Scientist: The target is an anti-sigma factor antagonist from Pseudomonadales: MTSENTVSLRPATRFDFNSFRDFRNAYEAALENTAVRLLIVDMKDVQYIDSAALGILLLLRDRATSLNKQVELHNLQGTAKEVLEIANFQKIFTIR

The starting nanobody, numbered sequentially rather than by an antibody scheme, is: EVKLVESGGGLVQPGGSLRLSCAASGRISDDYLLGWYRQTPGKQRDLVAGIYSPAMGLYGDSVKGRFTISRDNTKNTVYLQMNSLKPEDTAVYYCAARRNRGGRLVTDTYWGQGTQVTVSS

Predicted structure:
Amino acid sequence: MTSENTVSLRPATRFDFNSFRDFRNAYEAALENTAVRLLIVDMKDVQYIDSAALGILLLLRDRATSLNKQVELHNLQGTAKEVLEIANFQKIFTIR
Amino acid sequence: EVKLVESGGGLVQPGGSLRLSCAASGRISDDYLLGWYRQTPGKQRDLVAGIYSPAMGLYGDSVKGRFTISRDNTKNTVYLQMNSLKPEDTAVYYCAARRNRGGRLVTDTYWGQGTQVTVSS
């Protein structure tokens, strides 16, 4: 049987404190699938990000690592890209 | 109790588009993943796309970039826009509402009856 081994999360325009519960619930649902090996956070719609969202990305990375799964950030642009670069996230995530 | 009714399936040529709708009756709390799964004969149901609130979409890799899930909370309706359809997208598509309970496998799952999507020349 073929199963999906890559899943993408796509936050909307604002990825901020108000997104925290939904993002956590979504990534926990993705990571519970034992066939999934890679989780992509697709940032192409994100125009705003705050420090709470940076924190939850770090929690996601730690959670995925504990399950021997990988996380990538894709399609960073605009202000969100600048914020993540200032925070040096390119040093701790694969960014594409 | 939640009842889910799918619509919008049908026959389409490769490269075409379809839009699936799933109308939910009853109250769905914010902690449900509303989503679409698909199944071909002899295989398990695979995740296609899921959504928590309008702000957070979840996609299987085989449909990434081609399919878009959205939710209208005011109408209790979830949509799946399917573009650039391929023959391998042929399947029965099921709407589902699943509840994540503290990182454990969801214990409350509601399924629709399914809608057939066929992509063929």
């Amino acid at each position: 049987m073929t199963s999906e081994n890559t899943v993408s999360l796509r936050p909307a325009t604002r990825f901020d404190f108000n997104s925290f519960r939904d993002f956590r619930n979504a990534y926990e649902a993705a990571l519970e699938n034992t066939a999934v090996r890679l989780l992509i956070v697709d940032m192409k719609d994100v125009q705003y990000i705050d420090s709470a969202a940076l924190g939850i990305l770090l929690l996601l990375r730690d959670r995925a690592t504990s399950l021997n799964k990988q996380v990538e950030l894709h399609n960073l642009q605009g202000t969100a890209k600048e914020v993540l670069e200032i925070a040096n996230f390119q040093k701790i995530f694969t960014i594409r | 109790e939640v009842k889910l009714v799918e619509s919008g399936g049908g026959l389409v040529q490769p490269g075409g588009s379809l839009r699936l709708s799933c109308a939910a009756s009853g109250r769905i709390s914010d902690d449900y993943l509303l989503g679409w799964y698909r199944q071909t004969p002899g295989k398990q149901r695979d995740l296609v796309a899921g959504i928590y609130s309008p702000a957070m979409g979840l996609y299987g890799d085989s449909v990434k970039g081609r399919f878009t899930i959205s939710r209208d909370n005011t109408k209790n309706t979830v949509y799946l826009q399917m573009n650039s359809l391929k023959p391998e997208d042929t399947a029965v598509y099921y709407c589902a509402a699943r509840r994540n309970r503290g990182g454990r496998l969801v214990t409350d799952t509601y399924w629709g009856q399914g809608t057939q999507v066929t992509v063929s020349s």

Colleague: All structures and effects on binding here are computed, not measured.

Scientist: Explain what Gly57Asp/Leu58His, in the binder's CDR2, does to binding.

Colleague: It greatly impairs predicted binding. In the starting design, our current lead, Gly57 pairs backbone to backbone with target Arg10, and Leu58 rests against target Val7 and Leu9. The variant has no reliable pose; polar histidine may suit that hydrophobic patch poorly, though aspartate could also contribute.

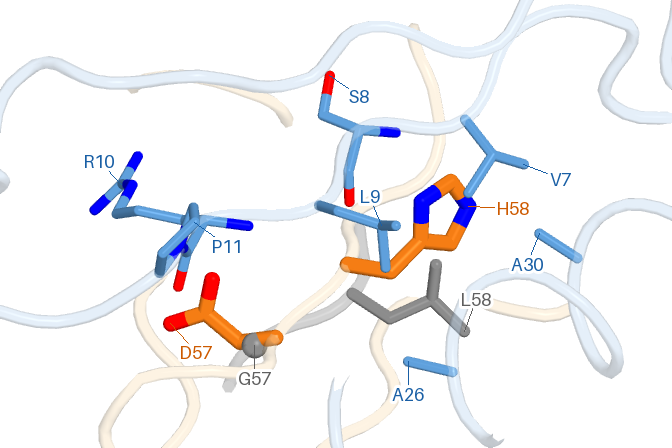
Gly57Asp/Leu58His laid onto the earlier pose near target Val7, Leu9 and Arg10, with old side chains gray, new ones orange and target residues blue. Each close-up shows one of several predicted models, with close polar atoms joined by dashes; some don't hold up in repeat predictions, and the text doesn't count them.

Scientist: Does Leu58Val/Tyr59Phe favour binding or disfavour it?

Colleague: Disfavours it, by prediction, and the placement becomes uncertain. Binder Tyr59 bonds to target Ser8 through its backbone, which phenylalanine could also do. Valine may reach target Val7 and Leu9 less well, or the lost hydroxyl may matter.

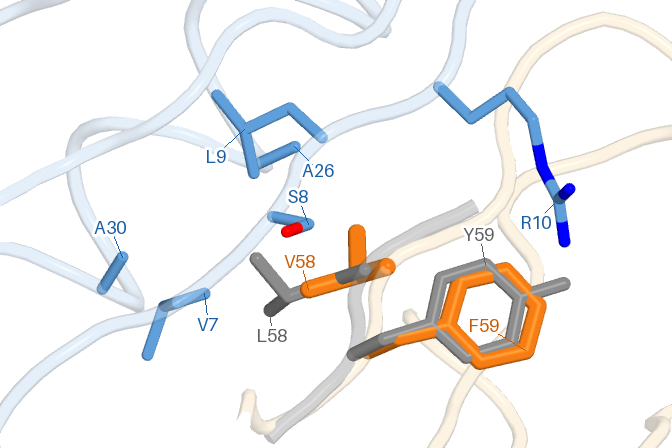
Leu58Val/Tyr59Phe beside target Val7, Ser8 and Leu9.

Scientist: Give a verdict on Pro54Gln/Leu58Asn/Arg104Gln: tighter, looser, or the same?

Colleague: Much looser, as modelled, with no dependable pose. Binder Pro54 only grazes target Ala12, and Arg104 in CDR3 has no stable partner, so I suspect the polar asparagine replacing hydrophobic Leu58.

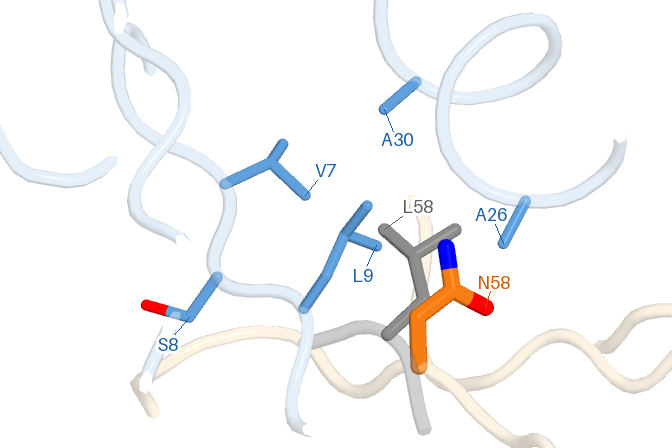
Leu58Asn near target Val7, Leu9 and Ala26.

Scientist: Does Met56Val/Tyr59Asn push affinity up or down?

Colleague: Predicted affinity goes far down. In the current lead, CDR2's Met56 nestles against target Pro11, Asp22 and Phe23. The variant's contacts are unresolved, but short, branched valine may underfill that site, and asparagine may weaken the strand pairing with target Ser8.

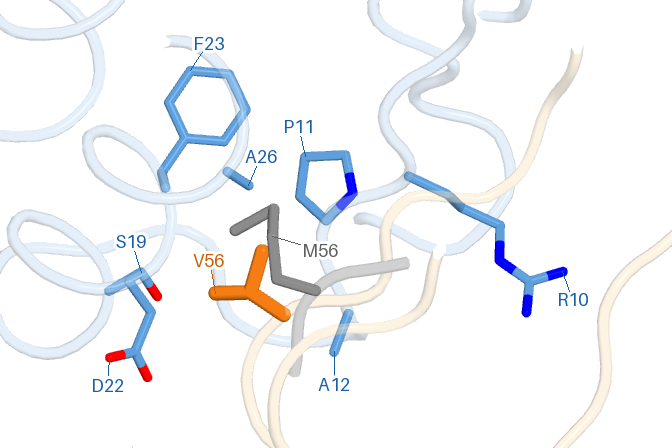
Met56Val near target Pro11, Asp22 and Phe23.

Scientist: Does Asp30Glu/Met56Asp make it bind better?

Colleague: No, it is predicted to bind far worse, without a settled pose. Asp30 in CDR1 forms a salt bridge with target Arg21, and glutamate keeps that charge. The likelier problem is a carboxylate at binder position 56, beside hydrophobic Phe23 and acidic Asp22 of the target.

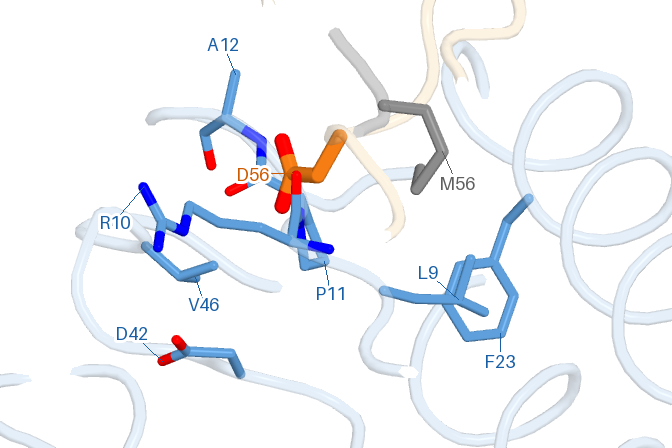
Met56Asp laid onto the earlier pose near target Pro11 and Phe23.

Scientist: For Asp30Tyr/Tyr52Arg, which way does binding move?

Colleague: Sharply downward in the prediction. Tyrosine cannot keep the salt bridge to target Arg21, and arginine replaces a CDR2 ring lying against target Asp22, Asn25 and Ala26. With no trustworthy pose, either could be responsible.

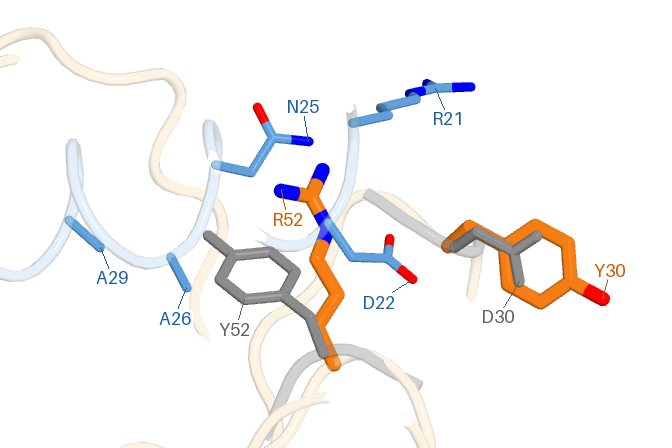
Asp30Tyr/Tyr52Arg near target Arg21, Asp22, Asn25 and Ala26.

Scientist: What does Asp31Glu/Tyr59Phe/Arg104Leu do to binding?

Colleague: It severely impairs modelled binding and leaves the pose uncertain. Binder Asp31 and Arg104 have no lasting target contacts, and Tyr59 bonds through its backbone, so the contacts don't explain this.

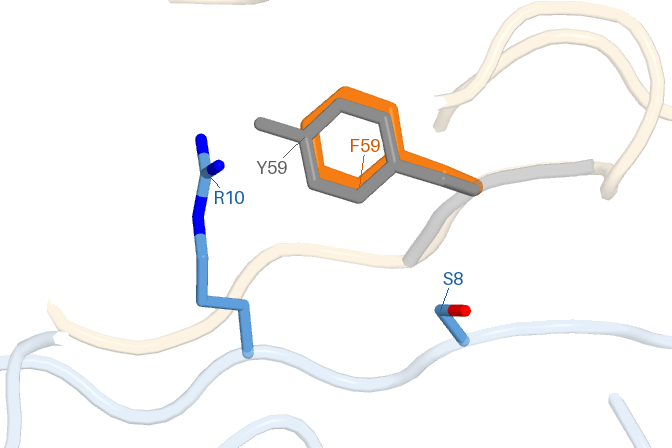
Tyr59Phe beside target Ser8 and Arg10.

Scientist: Is Leu58Ile/Asn100Tyr favourable or unfavourable?

Colleague: Neither, it seems from the prediction. Ile58 keeps hydrophobic contact, now with target Leu9 and Ala26. In CDR3, Tyr100 trades a hydrogen bond to target Asn25's backbone for one to Glu32, and leans on Asn25 and Ala29. Nearby backbone bonds also form, without net benefit, so the current lead stays.

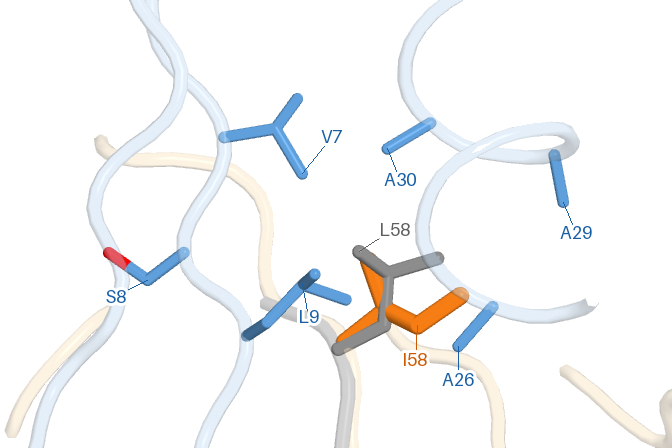
Leu58Ile near target Leu9 and Ala26.

Scientist: Is Asp30Asn/Tyr59Glu/Asn100His tighter, looser, or the same?

Colleague: Looser, as computed, with no clear placement. Neutral asparagine gives up the charge pairing with target Arg21, which may hurt. The other substitutions could disturb hydrogen bonds to the backbones of target Ser8 and Asn25.

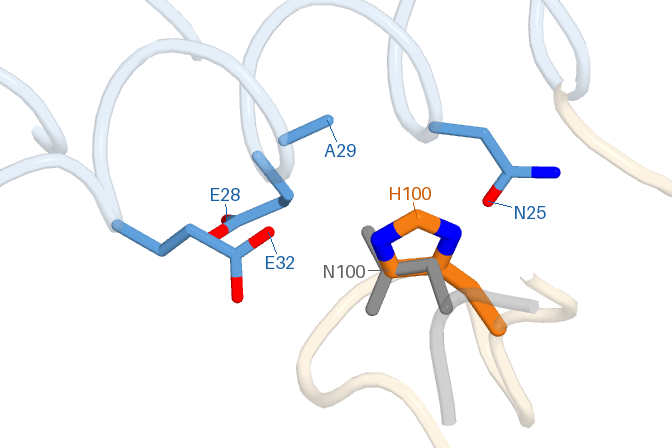
Asn100His near target Asn25, Glu28 and Glu32.

Scientist: In your opinion, does Asp31Leu/Met56Tyr move affinity up or down?

Colleague: Down, steeply, in the prediction. No convincing pose emerges. Since binder Asp31 has no regular partner, I suspect rigid, bulky tyrosine fits poorly where flexible methionine meets target Pro11 and Phe23.

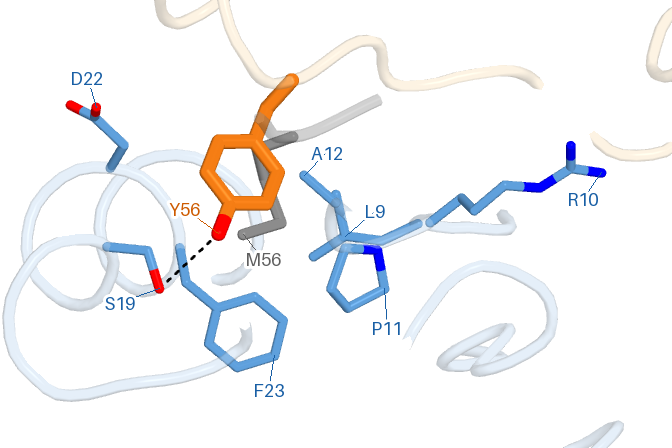
Met56Tyr near target Pro11, Asp22 and Phe23.

Scientist: Does Pro54Trp/Leu58Tyr bind the target better?

Colleague: No, predicted binding is much worse, and the variant cannot be placed reliably. Large rings may crowd the interface where proline skims target Ala12 and leucine meets target Val7 and Leu9.

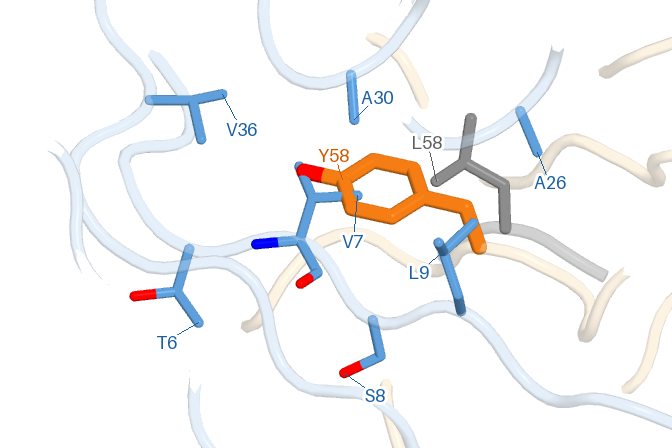
Leu58Tyr laid onto the earlier pose near target Val7, Leu9 and Ala30.

Scientist: Indicate the direction of any change with Pro54Asn/Gly57Thr.

Colleague: Upward: predicted binding improves greatly, making this the current lead. Thr57 keeps the backbone bond to target Arg10, while Asn54 only brushes target Ala12 and Asp22. Contacts appear elsewhere with target Glu4, Arg21 and Ala26, although binder Ser53 and Ala55 lose hydrogen bonds. Threonine favours extended strands and may steady this one better than glycine, but removing proline could also help.

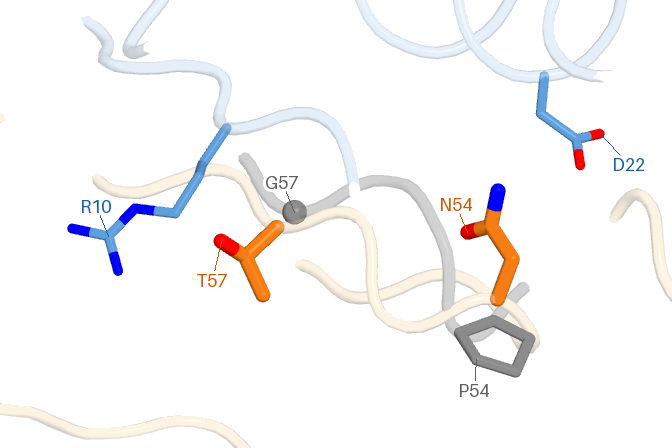
Pro54Asn/Gly57Thr near target Arg10 and Asp22.

Scientist: Explain how Arg98Val/Asn100Tyr/Leu105Gly, in CDR3, affects binding.

Colleague: It impairs predicted binding. The current lead's Arg98 forms a salt bridge with target Glu32, which valine loses, and glycine drops Leu105's faint contacts. Tyr100 engages target Asn25 and Glu28 more closely, apparently without compensating.

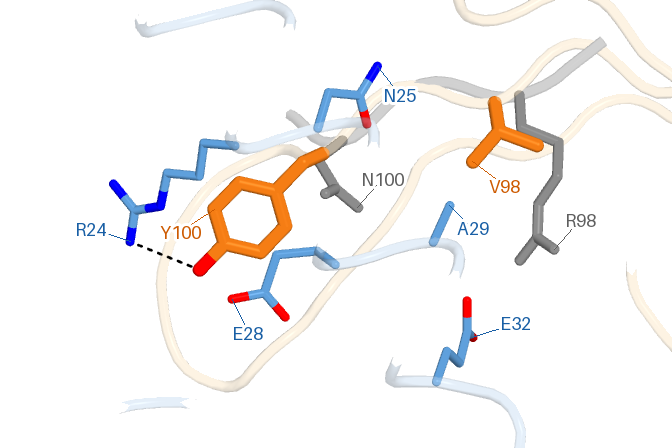
Arg98Val/Asn100Tyr near target Asn25, Glu28 and Glu32.

Scientist: Does Leu33Gln/Thr107Met favour binding or disfavour it?

Colleague: Favours it, as modelled, and both substitutions join the current lead. In CDR1, Gln33 skims target Asn25 as well as Ala29, which leucine already grazes. In CDR3, Met107 lightly reaches target Asn25, Ala29 and Glu32, where threonine has no consistent contact. Better coverage of this helix may help, though such light contacts explain little.

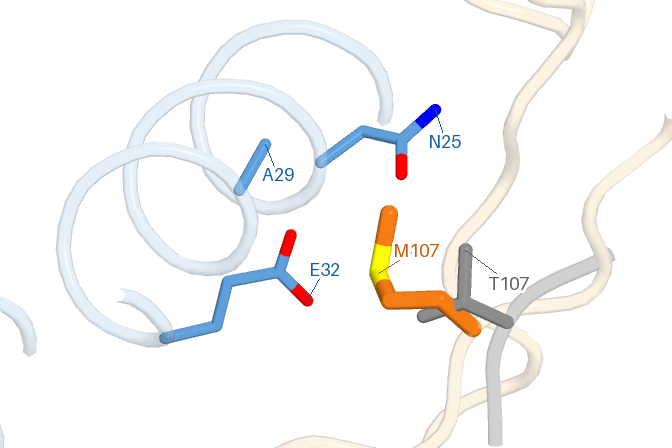
Thr107Met near target Asn25, Ala29 and Glu32.

Scientist: Your verdict on Tyr52Ala/Met56Leu/Leu58Ile?

Colleague: Tighter, by prediction, so this becomes the current lead. Ala52 keeps contact with target Asp22 but gives up Asn25 and Ala26. Leu56 retains target Pro11 and Phe23 while releasing Leu9 and Asp22, and Ile58 adds target Ala30 to Val7, Leu9 and Ala26. Removing the ring may let the aliphatic side chains settle better, but no substitution is tested alone.

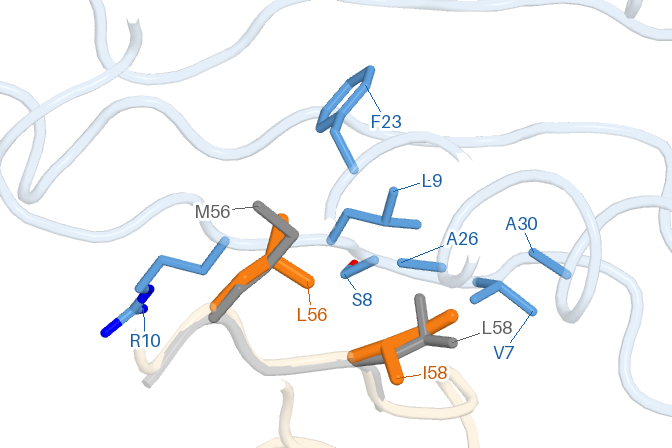
Met56Leu/Leu58Ile near target Val7, Leu9, Phe23 and Ala30.

Scientist: Would you say Ala52Lys/Ala55Leu pushes affinity up or down?

Colleague: Far down, as computed, leaving no credible pose. Binder Ala52 adjoins target Asp22, and Ala55 grazes target Arg10 and Ala12. Lysine could in principle pair with that aspartate, but the larger side chains may not fit.

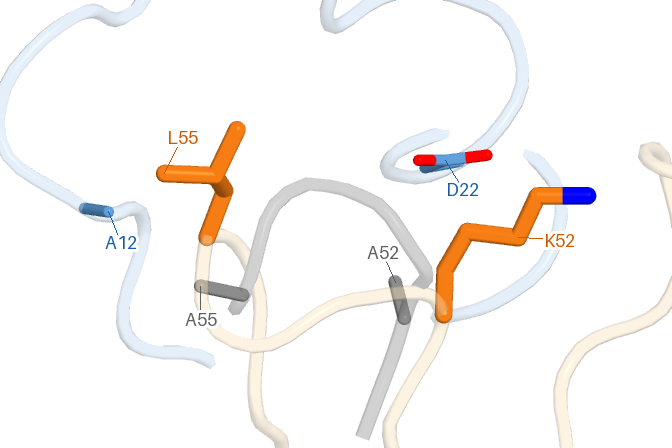
Ala52Lys/Ala55Leu near target Ala12 and Asp22.

Scientist: Does Arg98Lys/Val106Ser improve binding?

Colleague: No, predicted binding stays about the same, so the current lead stands. Lysine preserves the salt bridge to target Glu32, suggesting that positive charge is what matters. Neither valine nor serine at binder position 106 holds a target contact.

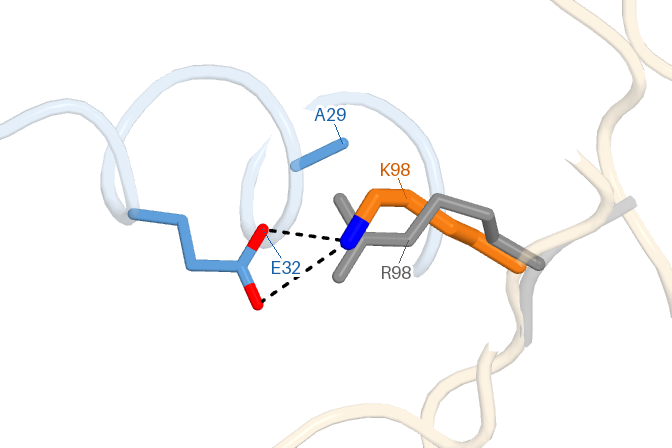
Arg98Lys near target Ala29 and Glu32.

Scientist: For Asn100Tyr/Gly102Pro, what is the direction of any change?

Colleague: No clear change is predicted, so neither is kept. Tyr100 retains asparagine's backbone bond to target Asn25 and contact with Glu28, and both new residues lie against target Arg24. Extra contact here seems to add little.

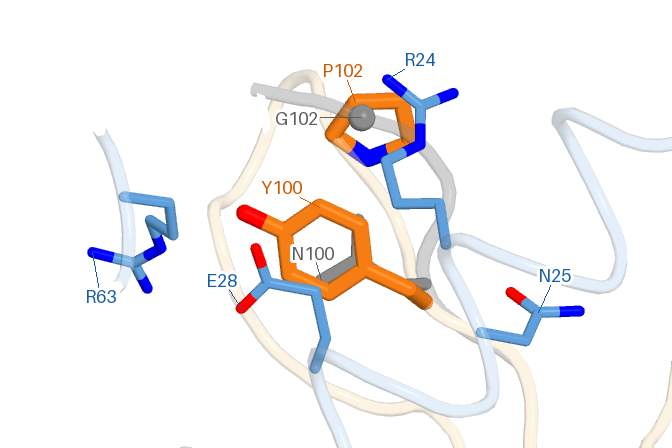
Asn100Tyr/Gly102Pro near target Arg24, Asn25 and Glu28.

Scientist: Which design is best overall?

Colleague: The one carrying Leu33Gln/Tyr52Ala/Pro54Asn/Met56Leu/Gly57Thr/Leu58Ile/Thr107Met, with a confidently modelled interface and far better predicted binding than the start: EVKLVESGGGLVQPGGSLRLSCAASGRISDDYQLGWYRQTPGKQRDLVAGIASNALTIYGDSVKGRFTISRDNTKNTVYLQMNSLKPEDTAVYYCAARRNRGGRLVMDTYWGQGTQVTVSS

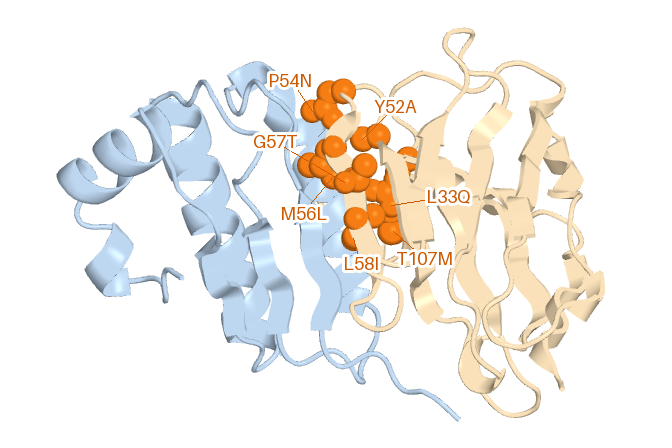
The final complex, with the target pale blue, the binder pale orange and side chains that differ from the start as orange spheres.

Scientist: What does this target want from a binder?

Colleague: The predictions favour a binder strand whose positions 57, 59 and 61 pair with the backbone of target Arg10, Ser8 and Thr6. Threonine at 57, together with asparagine at 54, brings the largest gain. Alongside, they favour medium-sized hydrophobic side chains: leucine or methionine at 56 against target Pro11 and Phe23, and isoleucine or leucine at 58 between the target's strand and helix.

Along that helix, they favour binder Asp30 opposite target Arg21 and a positive charge at binder position 98 opposite target Glu32, supported by the binder's Gln33 and Met107. Binder position 52 can be small, and 100 tolerates tyrosine.

In the binder, they argue against polar, aromatic or shorter side chains at 56 and 58, long cations at 52, replacing Tyr59, and removing either salt bridge. Every variant combines substitutions, so each preference remains an inference.